Designing a minibinder for a ParE-like toxin

A loop tryptophan stands out in a site otherwise built from helices and strand residues. It belongs to the target, a type II toxin-antitoxin system ParE-like toxin domain-containing protein from unclassified Candidatus Riflebacteria. Every structure and binding outcome here is computed, and none is measured.

Target sequence: MNSEVVVELTKLAERDLKALWKISSEVIEHLKILRNNPEKGHPLSGSLQGARSLEFSLKGSGQYRAVYVYIIKDSNVTVFMVGPHENFYKQAQKRAGLVKDLITQAREEQAKKPQKKKRQ

Starting 85-residue minibinder: NKDKLIVKAKKGDKTLEFELDYSEVEVEDGKVILNFTPEEKAKLKGYADIDLFKLTMRLGVNFSPEEREKIFDKAYEEAKKEQAQ

The predicted pose of the binder on its target:
């Protein structure tokens, strides 16, 4: 059995999905991947360091992103924004304050992990 | 008196139940659930999928898109039956 990670949505991410109700079923299938593969999204940098972005394409609807924070200690993924790829990270930066504590905790967990570059 | 759809689902020994409040769906005045347009029904289905996702992630259960469609259709038909009485 793989690690059991709870995938949660912030209120704003839930509102994003409601606005995307026509494709929410497909988006949900991509978010479920994070339950068993919470590090699938690529790490972000700058003001979003500590968060990750899951990128995916939906047939007939284009390219989408979901940004989230994975907290290993809590076995938790918190998705705080979902949307089309256009200007996505610029908008995600505006939301980073709402999940600042989670981002800070994720950064601290990354600082404690053995790093390939640092371990040498 | 009831602006809510009761969604029930079963996976193994676990039974899930939640109320889907369709006040978040834009509907015409005086509309009852059995008179929803296809678009209003689809929007309600999209909302149900989000609620199912939230609940099932906490409970460690999973429903395929096909299972979710059947769950919603059953809940919708039950609500129509109750409103017609």
């Amino acid at each position: 059995m793989n690690s059991e990670v709870v995938v949660e949505l912030t209120k704003l991410a839930e509102r994003d999905l409601k606005a995307l109700w026509k494709i929410s079923s497909e988006v949900i299938e991509h978010l479920k991947i994070l339950r068993n593969n919470p590090e699938k999204g690529h790490p972000l940098s700058g003001s979003l360091q500590g968060a990750r972005s899951l990128e995916f394409s939906l047939k007939g609807s284009g390219q989408y992103r979901a940004v989230y924070v994975y907290i290993i200690k809590d076995s938790n993924v918190t998705v705080f924004m979902v949307g089309p790829h256009e200007n996505f990270y610029k908008q995600a930066q505006k939301r980073a304050g709402l999940v600042k504590d989670l981002i800070t905790q994720a950064r601290e967990e990354q600082a404690k992990k053995p790093q390939k570059k640092k371990r040498q | 008196n009831k602006d809510k759809l009761i969604v029930k689902a079963k996976k193994g020994d676990k039974t899930l139940e939640f109320e889907l409040d369709y006040s978040e769906v834009e509907v015409e005045d005086g509309k009852v659930i059995l008179n929803f347009t296809p678009e209003e029904k689809a929007k309600l289905k999209g909302y149900a999928d989000i609620d199912l996702f939230k609940l099932t992630m906490r409970l460690g259960v999973n429903f395929s898109p096909e299972e979710r469609e059947k769950i919603f259709d059953k809940a919708y038909e039950e609500a129509k039956k109750e409103q017609a009485q």

Each candidate alters the running best. Substituted residues belong to the binder, and the partners they touch belong to the target.

What is the net effect of A42I, where Ala42 in the binder's first helix grazes the target's Trp21? A large predicted loss in binding, with no reliable pose. A beta-branched side chain may fit this helical position poorly.

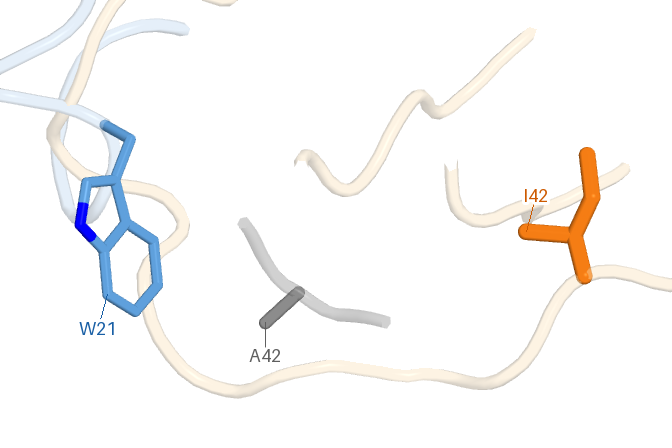
A42I beside target Trp21, with the old side chain gray, the new one orange and the target blue. Dashes in these pictures mark polar contacts in a single prediction; a bond that most other predictions lack is treated as absent in the text.

Could A42G, K43M, G46N and R68Y boost affinity? Ala42 and Lys43 meet Trp21, the Gly46 backbone hydrogen-bonds to Ser24, and Arg68 bonds to Ser25 and Glu29. No, predicted binding falls sharply. The placement becomes uncertain, and no single substitution can be blamed.

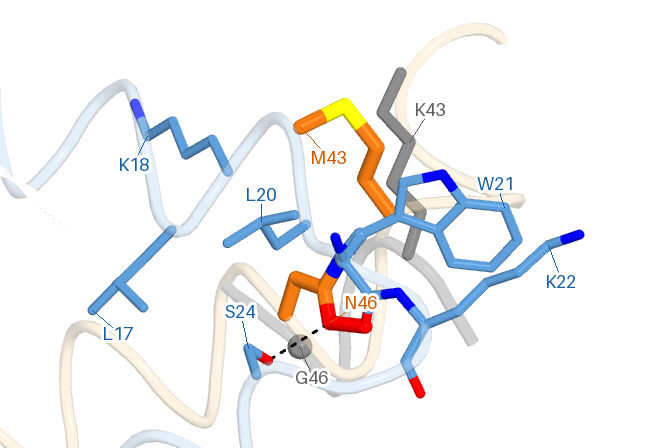
G46N and K43M near target Lys18, Trp21 and Ser24.

Would you keep or drop E24A, K43W, D49Y and F53L? Glu24 pairs with Lys18, Lys43 rests on Trp21, Asp49 grazes Ser25 and Ile28, and Phe53 nestles among Val7, Leu9, Ile28, Leu31 and Lys32. Drop them; modelled binding suffers badly and docking is unresolved. Lost charge pairing and altered packing could both contribute.

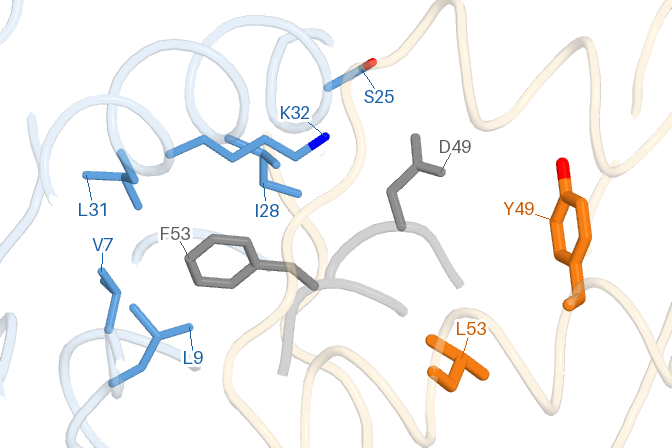
F53L and D49Y near target Val7, Leu9, Ser25 and Ile28.

Would F53G, removing the ring from that largely hydrophobic patch, be preferred over the running best? No, the running best is predicted to bind far better. The candidate finds no dependable pose, plausibly because glycine leaves the patch uncovered and loosens the helix.

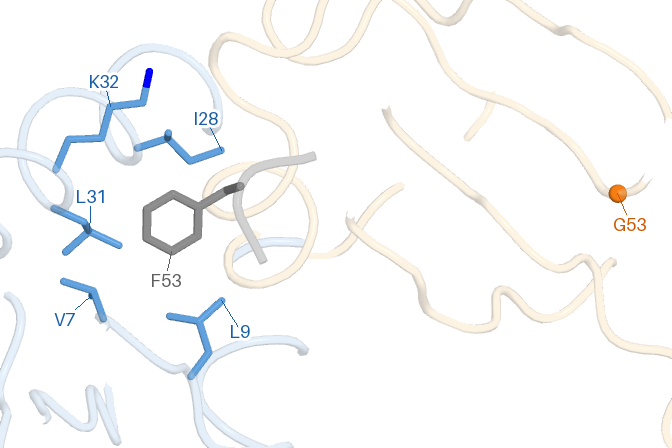
F53G against target Val7, Leu9, Ile28, Leu31 and Lys32.

Does Y47M improve complementarity where Tyr47 lies against Lys18 and Trp21? No, computed binding worsens greatly, without a convincing complex. Flexible methionine probably cannot replace the broad, flat face of tyrosine.

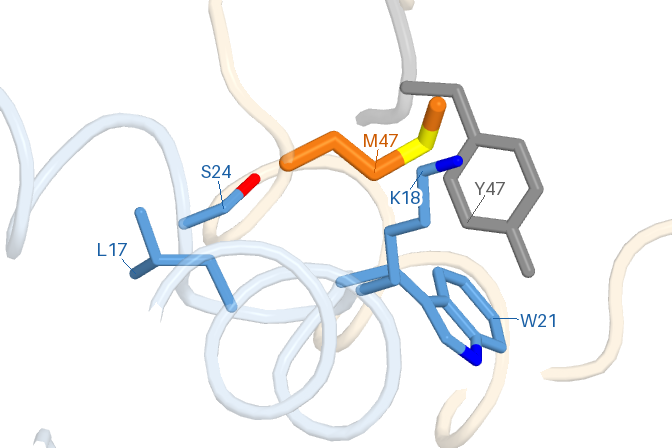
Y47M beside target Lys18 and Trp21.

What is the net effect of E24Q, A42M, D49S and R68Y? Glu24 pairs with Lys18, Ala42 brushes Trp21, Asp49 skims Ser25 and Ile28, and Arg68 holds Ser25 and Glu29. A net loss in predicted binding. Met42 presses on Trp21 and Ser49 hydrogen-bonds to Ser24, while binder Ile50 and Val61 gain contacts with target Glu14 and Arg35, respectively. However, Gln24 only grazes Lys18 and Tyr68 hardly reaches Ser25, so the lost salt bridges may outweigh those gains.

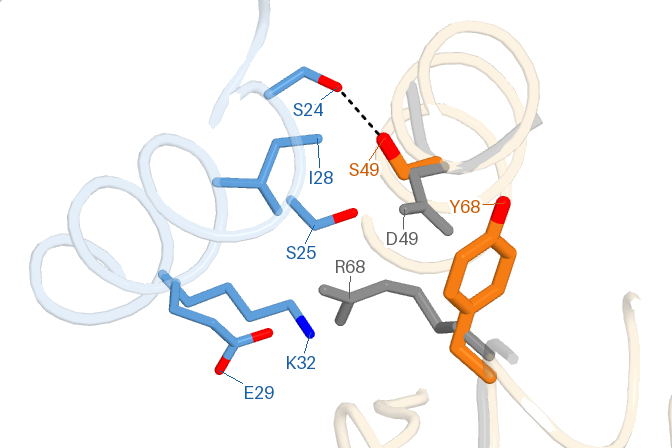
R68Y and D49S near target Ser24, Ser25 and Glu29.

Could V32K, at a binder loop position with no steady target contact, boost affinity? Yes, predicted binding improves, and this becomes the running best. The new lysine also lacks a steady partner, but binder Ala42 now packs against target Trp21, and binder Val61 makes a backbone hydrogen bond to target Arg35. The benefit seems indirect.

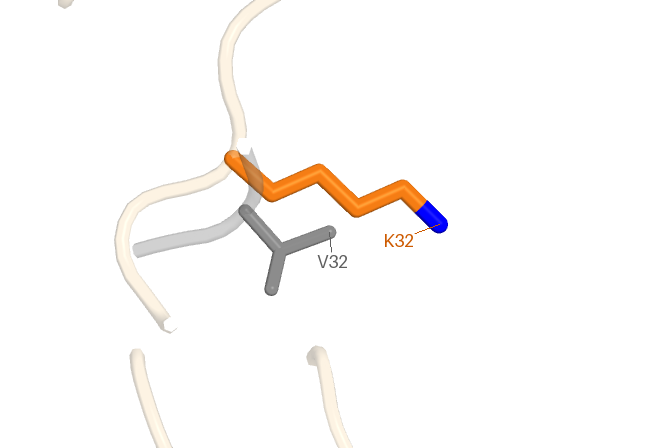
V32K on the binder, with no target residue close enough to draw.

Would you keep or drop F53M, replacing the ring seated among Val7, Leu9, Ile28, Leu31 and Lys32 of the target? Drop it; expected binding suffers severely and no trustworthy pose emerges. Hydrophobicity alone appears insufficient here, suggesting that the ring's shape matters.

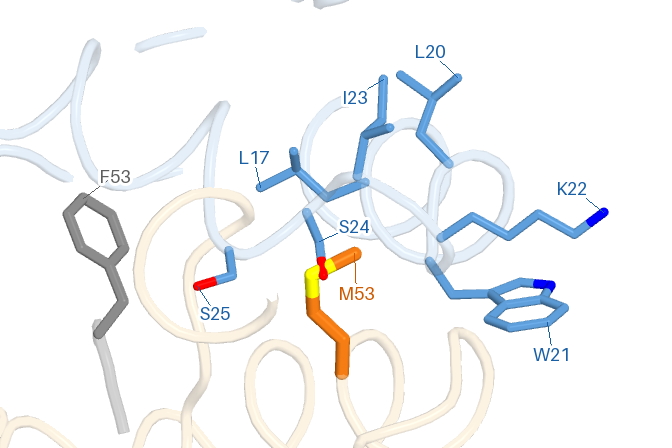
F53M shown with target Leu17, Trp21 and Ser24.

Do E39I, K43E, Y47F and N62L make a better or worse binder? Glu39, Lys43 and Tyr47 surround Trp21, Tyr47 also meets Lys18, and Asn62 hydrogen-bonds to target Lys32. A far worse one, by prediction, with no settled placement. Changing several neighbors of the tryptophan together may disrupt its cradle.

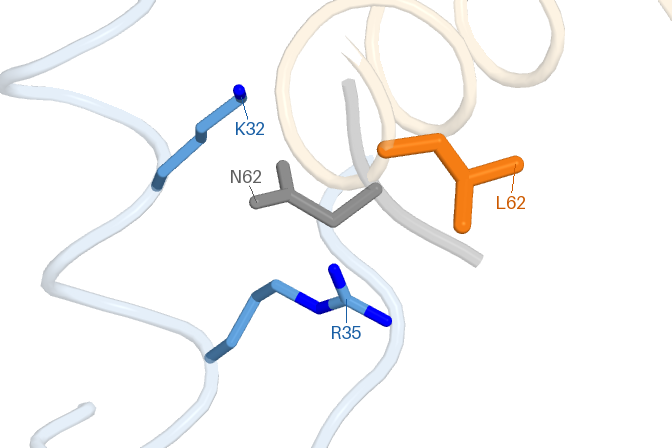
N62L near target Lys32 and Arg35.

Would a candidate with E24D, D49P, F53L and F63K be preferred? Glu24 pairs with Lys18, Asp49 skims Ser25 and Ile28, Phe53 covers the hydrophobic patch, and the Phe63 backbone bonds to target Lys32. No, the running best is modelled to bind far better. Docking is uncertain; proline within a helix and the loss of Phe53 are both suspects.

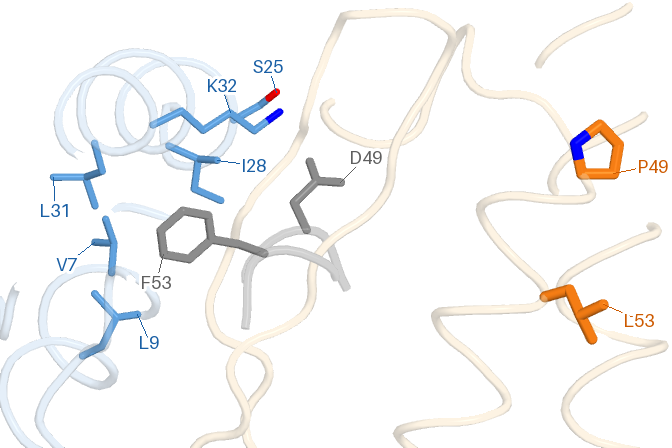
F53L and D49P near target Val7, Leu9, Ser25 and Ile28.

Does S64T, at a loop serine with no lasting target contact, improve the fit? No, predicted binding worsens greatly. Thr64 has no steady partner either, and binder Ala42 loses its packing against target Trp21. The contacts do not explain so large a drop.

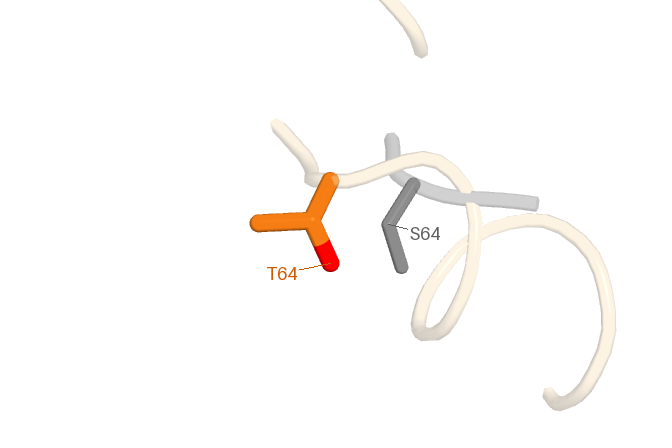
S64T on the binder, with no target residue close enough to draw.

What is the net effect of K54S, where Lys54 lies along Glu14 and forms a salt bridge with it? A large loss in computed binding. Ser54 only brushes Glu14 and Lys18. Although binder Asp51 no longer sits near the like charge of target Glu14, that relief apparently cannot replace lysine's reach and positive charge.

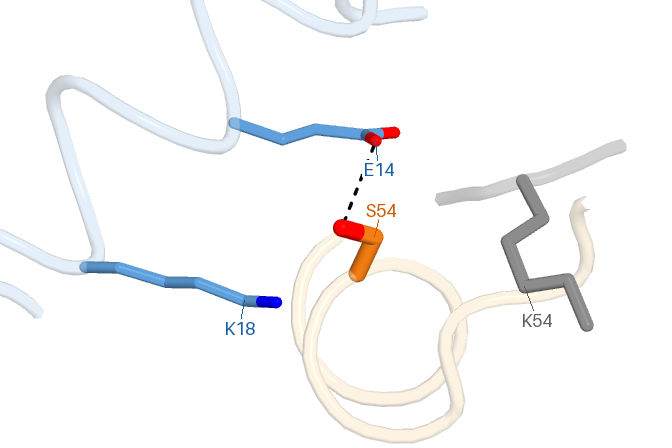
K54S beside target Glu14 and Lys18.

Could A42K, D49S, F53I and M57V boost affinity? Ala42 rests on Trp21, Asp49 grazes Ser25 and Ile28, Phe53 fills the hydrophobic patch, and Met57 leans on Val7 and Arg35. No, predicted binding drops steeply, leaving no credible pose. Shorter, branched residues at binder positions 53 and 57 may underfill the interface, though their effects are not isolated.

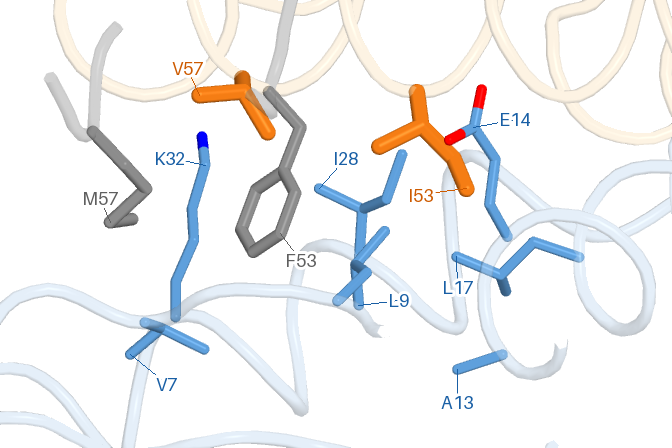
F53I and M57V near target Val7, Leu9 and Ile28.

Would you keep or drop T15V, G46A, Y47F and T56Y? Thr15 has no steady partner, Gly46 bonds to Ser24, Tyr47 meets Lys18 and Trp21, and Thr56 grazes Arg35. Drop them; modelled binding suffers heavily. Val15 stays unengaged, Ala46 trades the Ser24 bond for Trp21 packing, Phe47 keeps only Lys18, and Tyr56 rests on Arg35. Binder Val61 and Phe63 lose their backbone bonds and Pro65 its packing on target Glu29, losses that probably outweigh the new contacts.

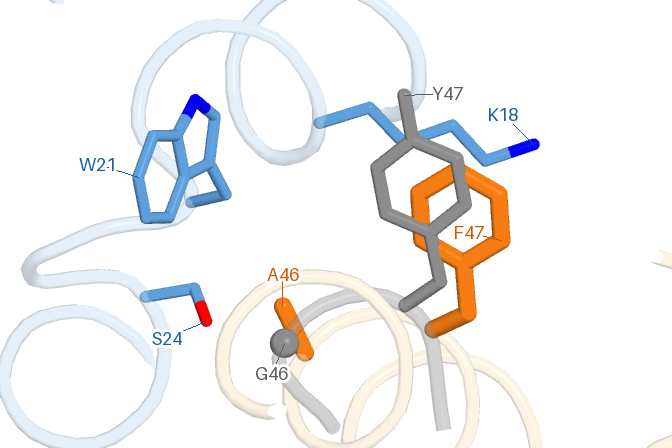
Y47F and G46A beside target Lys18, Trp21 and Ser24.

Do A42V, Y47D, I50K and K54R make a better or worse binder? Ala42 touches Trp21, Tyr47 spans Lys18 and Trp21, Ile50 meets Leu17 and Lys18, and Lys54 pairs with Glu14. A much worse predicted binder, with no clear docking position. Placing charges where tyrosine and isoleucine supplied packing is a plausible cause.

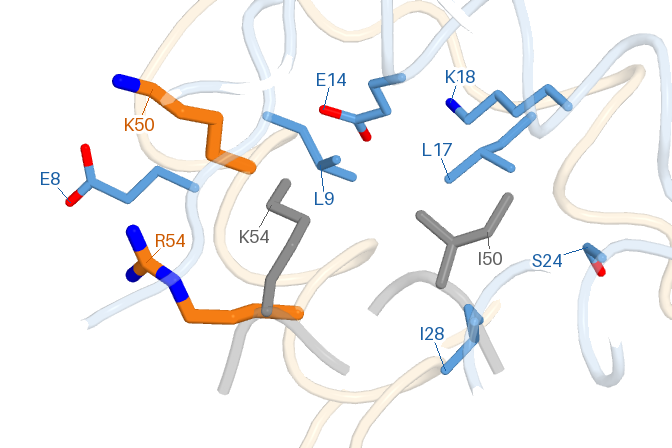
I50K and K54R near target Glu14, Leu17 and Lys18.

Would a candidate with E24D, K43R, K54E and R68N be preferred? Glu24, Lys54 and Arg68 form salt bridges with Lys18, Glu14 and Glu29, respectively, while Lys43 rests on Trp21. No, the running best is expected to bind far better. The pose is unresolved, perhaps because both target glutamates lose their positive partners.

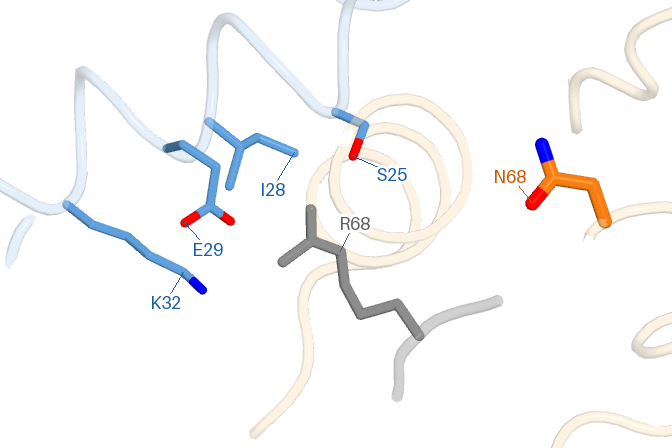
R68N near target Ser25, Glu29 and Lys32.

Do N35D, N62D, F63L and Q83E improve complementarity? Asn35 and Gln83 lack steady partners, while Asn62 and the Phe63 backbone hydrogen-bond to target Lys32. Yes, predicted binding improves, and all four substitutions join the running best. Asp62 forms salt bridges with target Lys32 and Arg35, Leu63 keeps the backbone bond, and Asp35 and Glu83 remain unengaged. The new charge pairing is a plausible reason, but no candidate tests it alone.

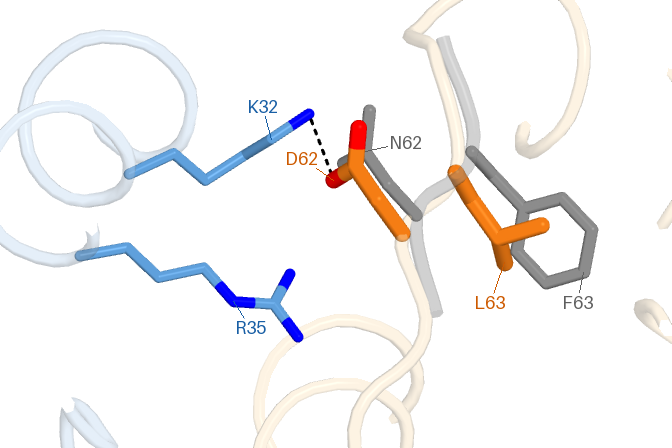
N62D and F63L beside target Lys32 and Arg35.

What is the net effect of I50V, where Ile50 sits against Leu17 and Lys18? A large predicted loss in binding. Val50 makes no steady contact and the pose shifts, costing binder Val61 and Arg68 their hydrogen bonds to target Arg35 and Ser25. Isoleucine's extra carbon may help seat the whole helix.

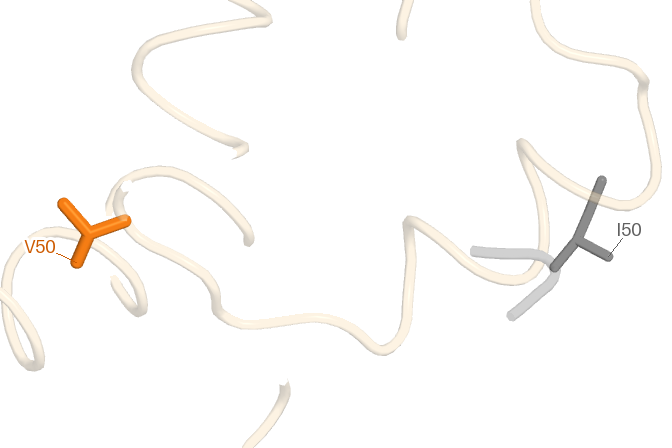
I50V on the binder, with no target residue close enough to draw.

The overall best carries V32K, N35D, N62D, F63L and Q83E. It has a confidently modelled interface and is predicted to bind far better than the start.

Final sequence: NKDKLIVKAKKGDKTLEFELDYSEVEVEDGKKILDFTPEEKAKLKGYADIDLFKLTMRLGVDLSPEEREKIFDKAYEEAKKEEAQ

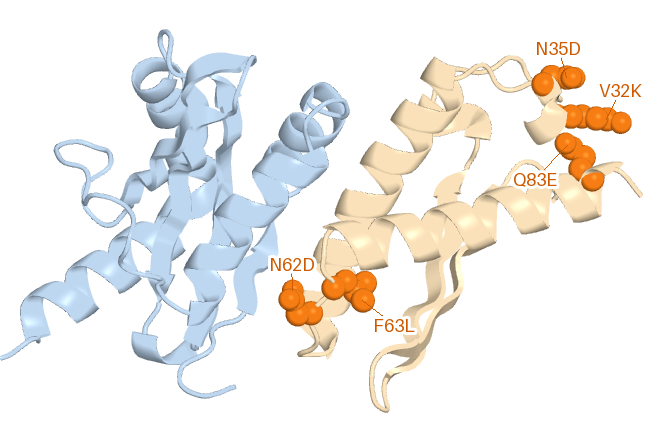
The final complex, with the target pale blue, the binder pale orange and side chains that differ from the start as orange spheres.

What does this target want from a binder? The predictions favor a helix presenting aromatic Phe53 to the target's hydrophobic patch, Ile50 to Leu17 and Lys18, and positive Lys54 to Glu14. Around target Trp21 they favor binder Tyr47 alongside Glu39, Lys43 and a small Ala42, with Gly46 bonding to target Ser24. At the edges, with evidence only from combined substitutions, they favor opposite charges: binder Glu24 for target Lys18, binder Asp62 for target Lys32 and Arg35, and binder Arg68 for target Glu29. They argue against replacing the rings at binder positions 47 and 53, shortening residues 50 or 54, branching residue 42, or assuming that a mild loop substitution such as S64T is harmless.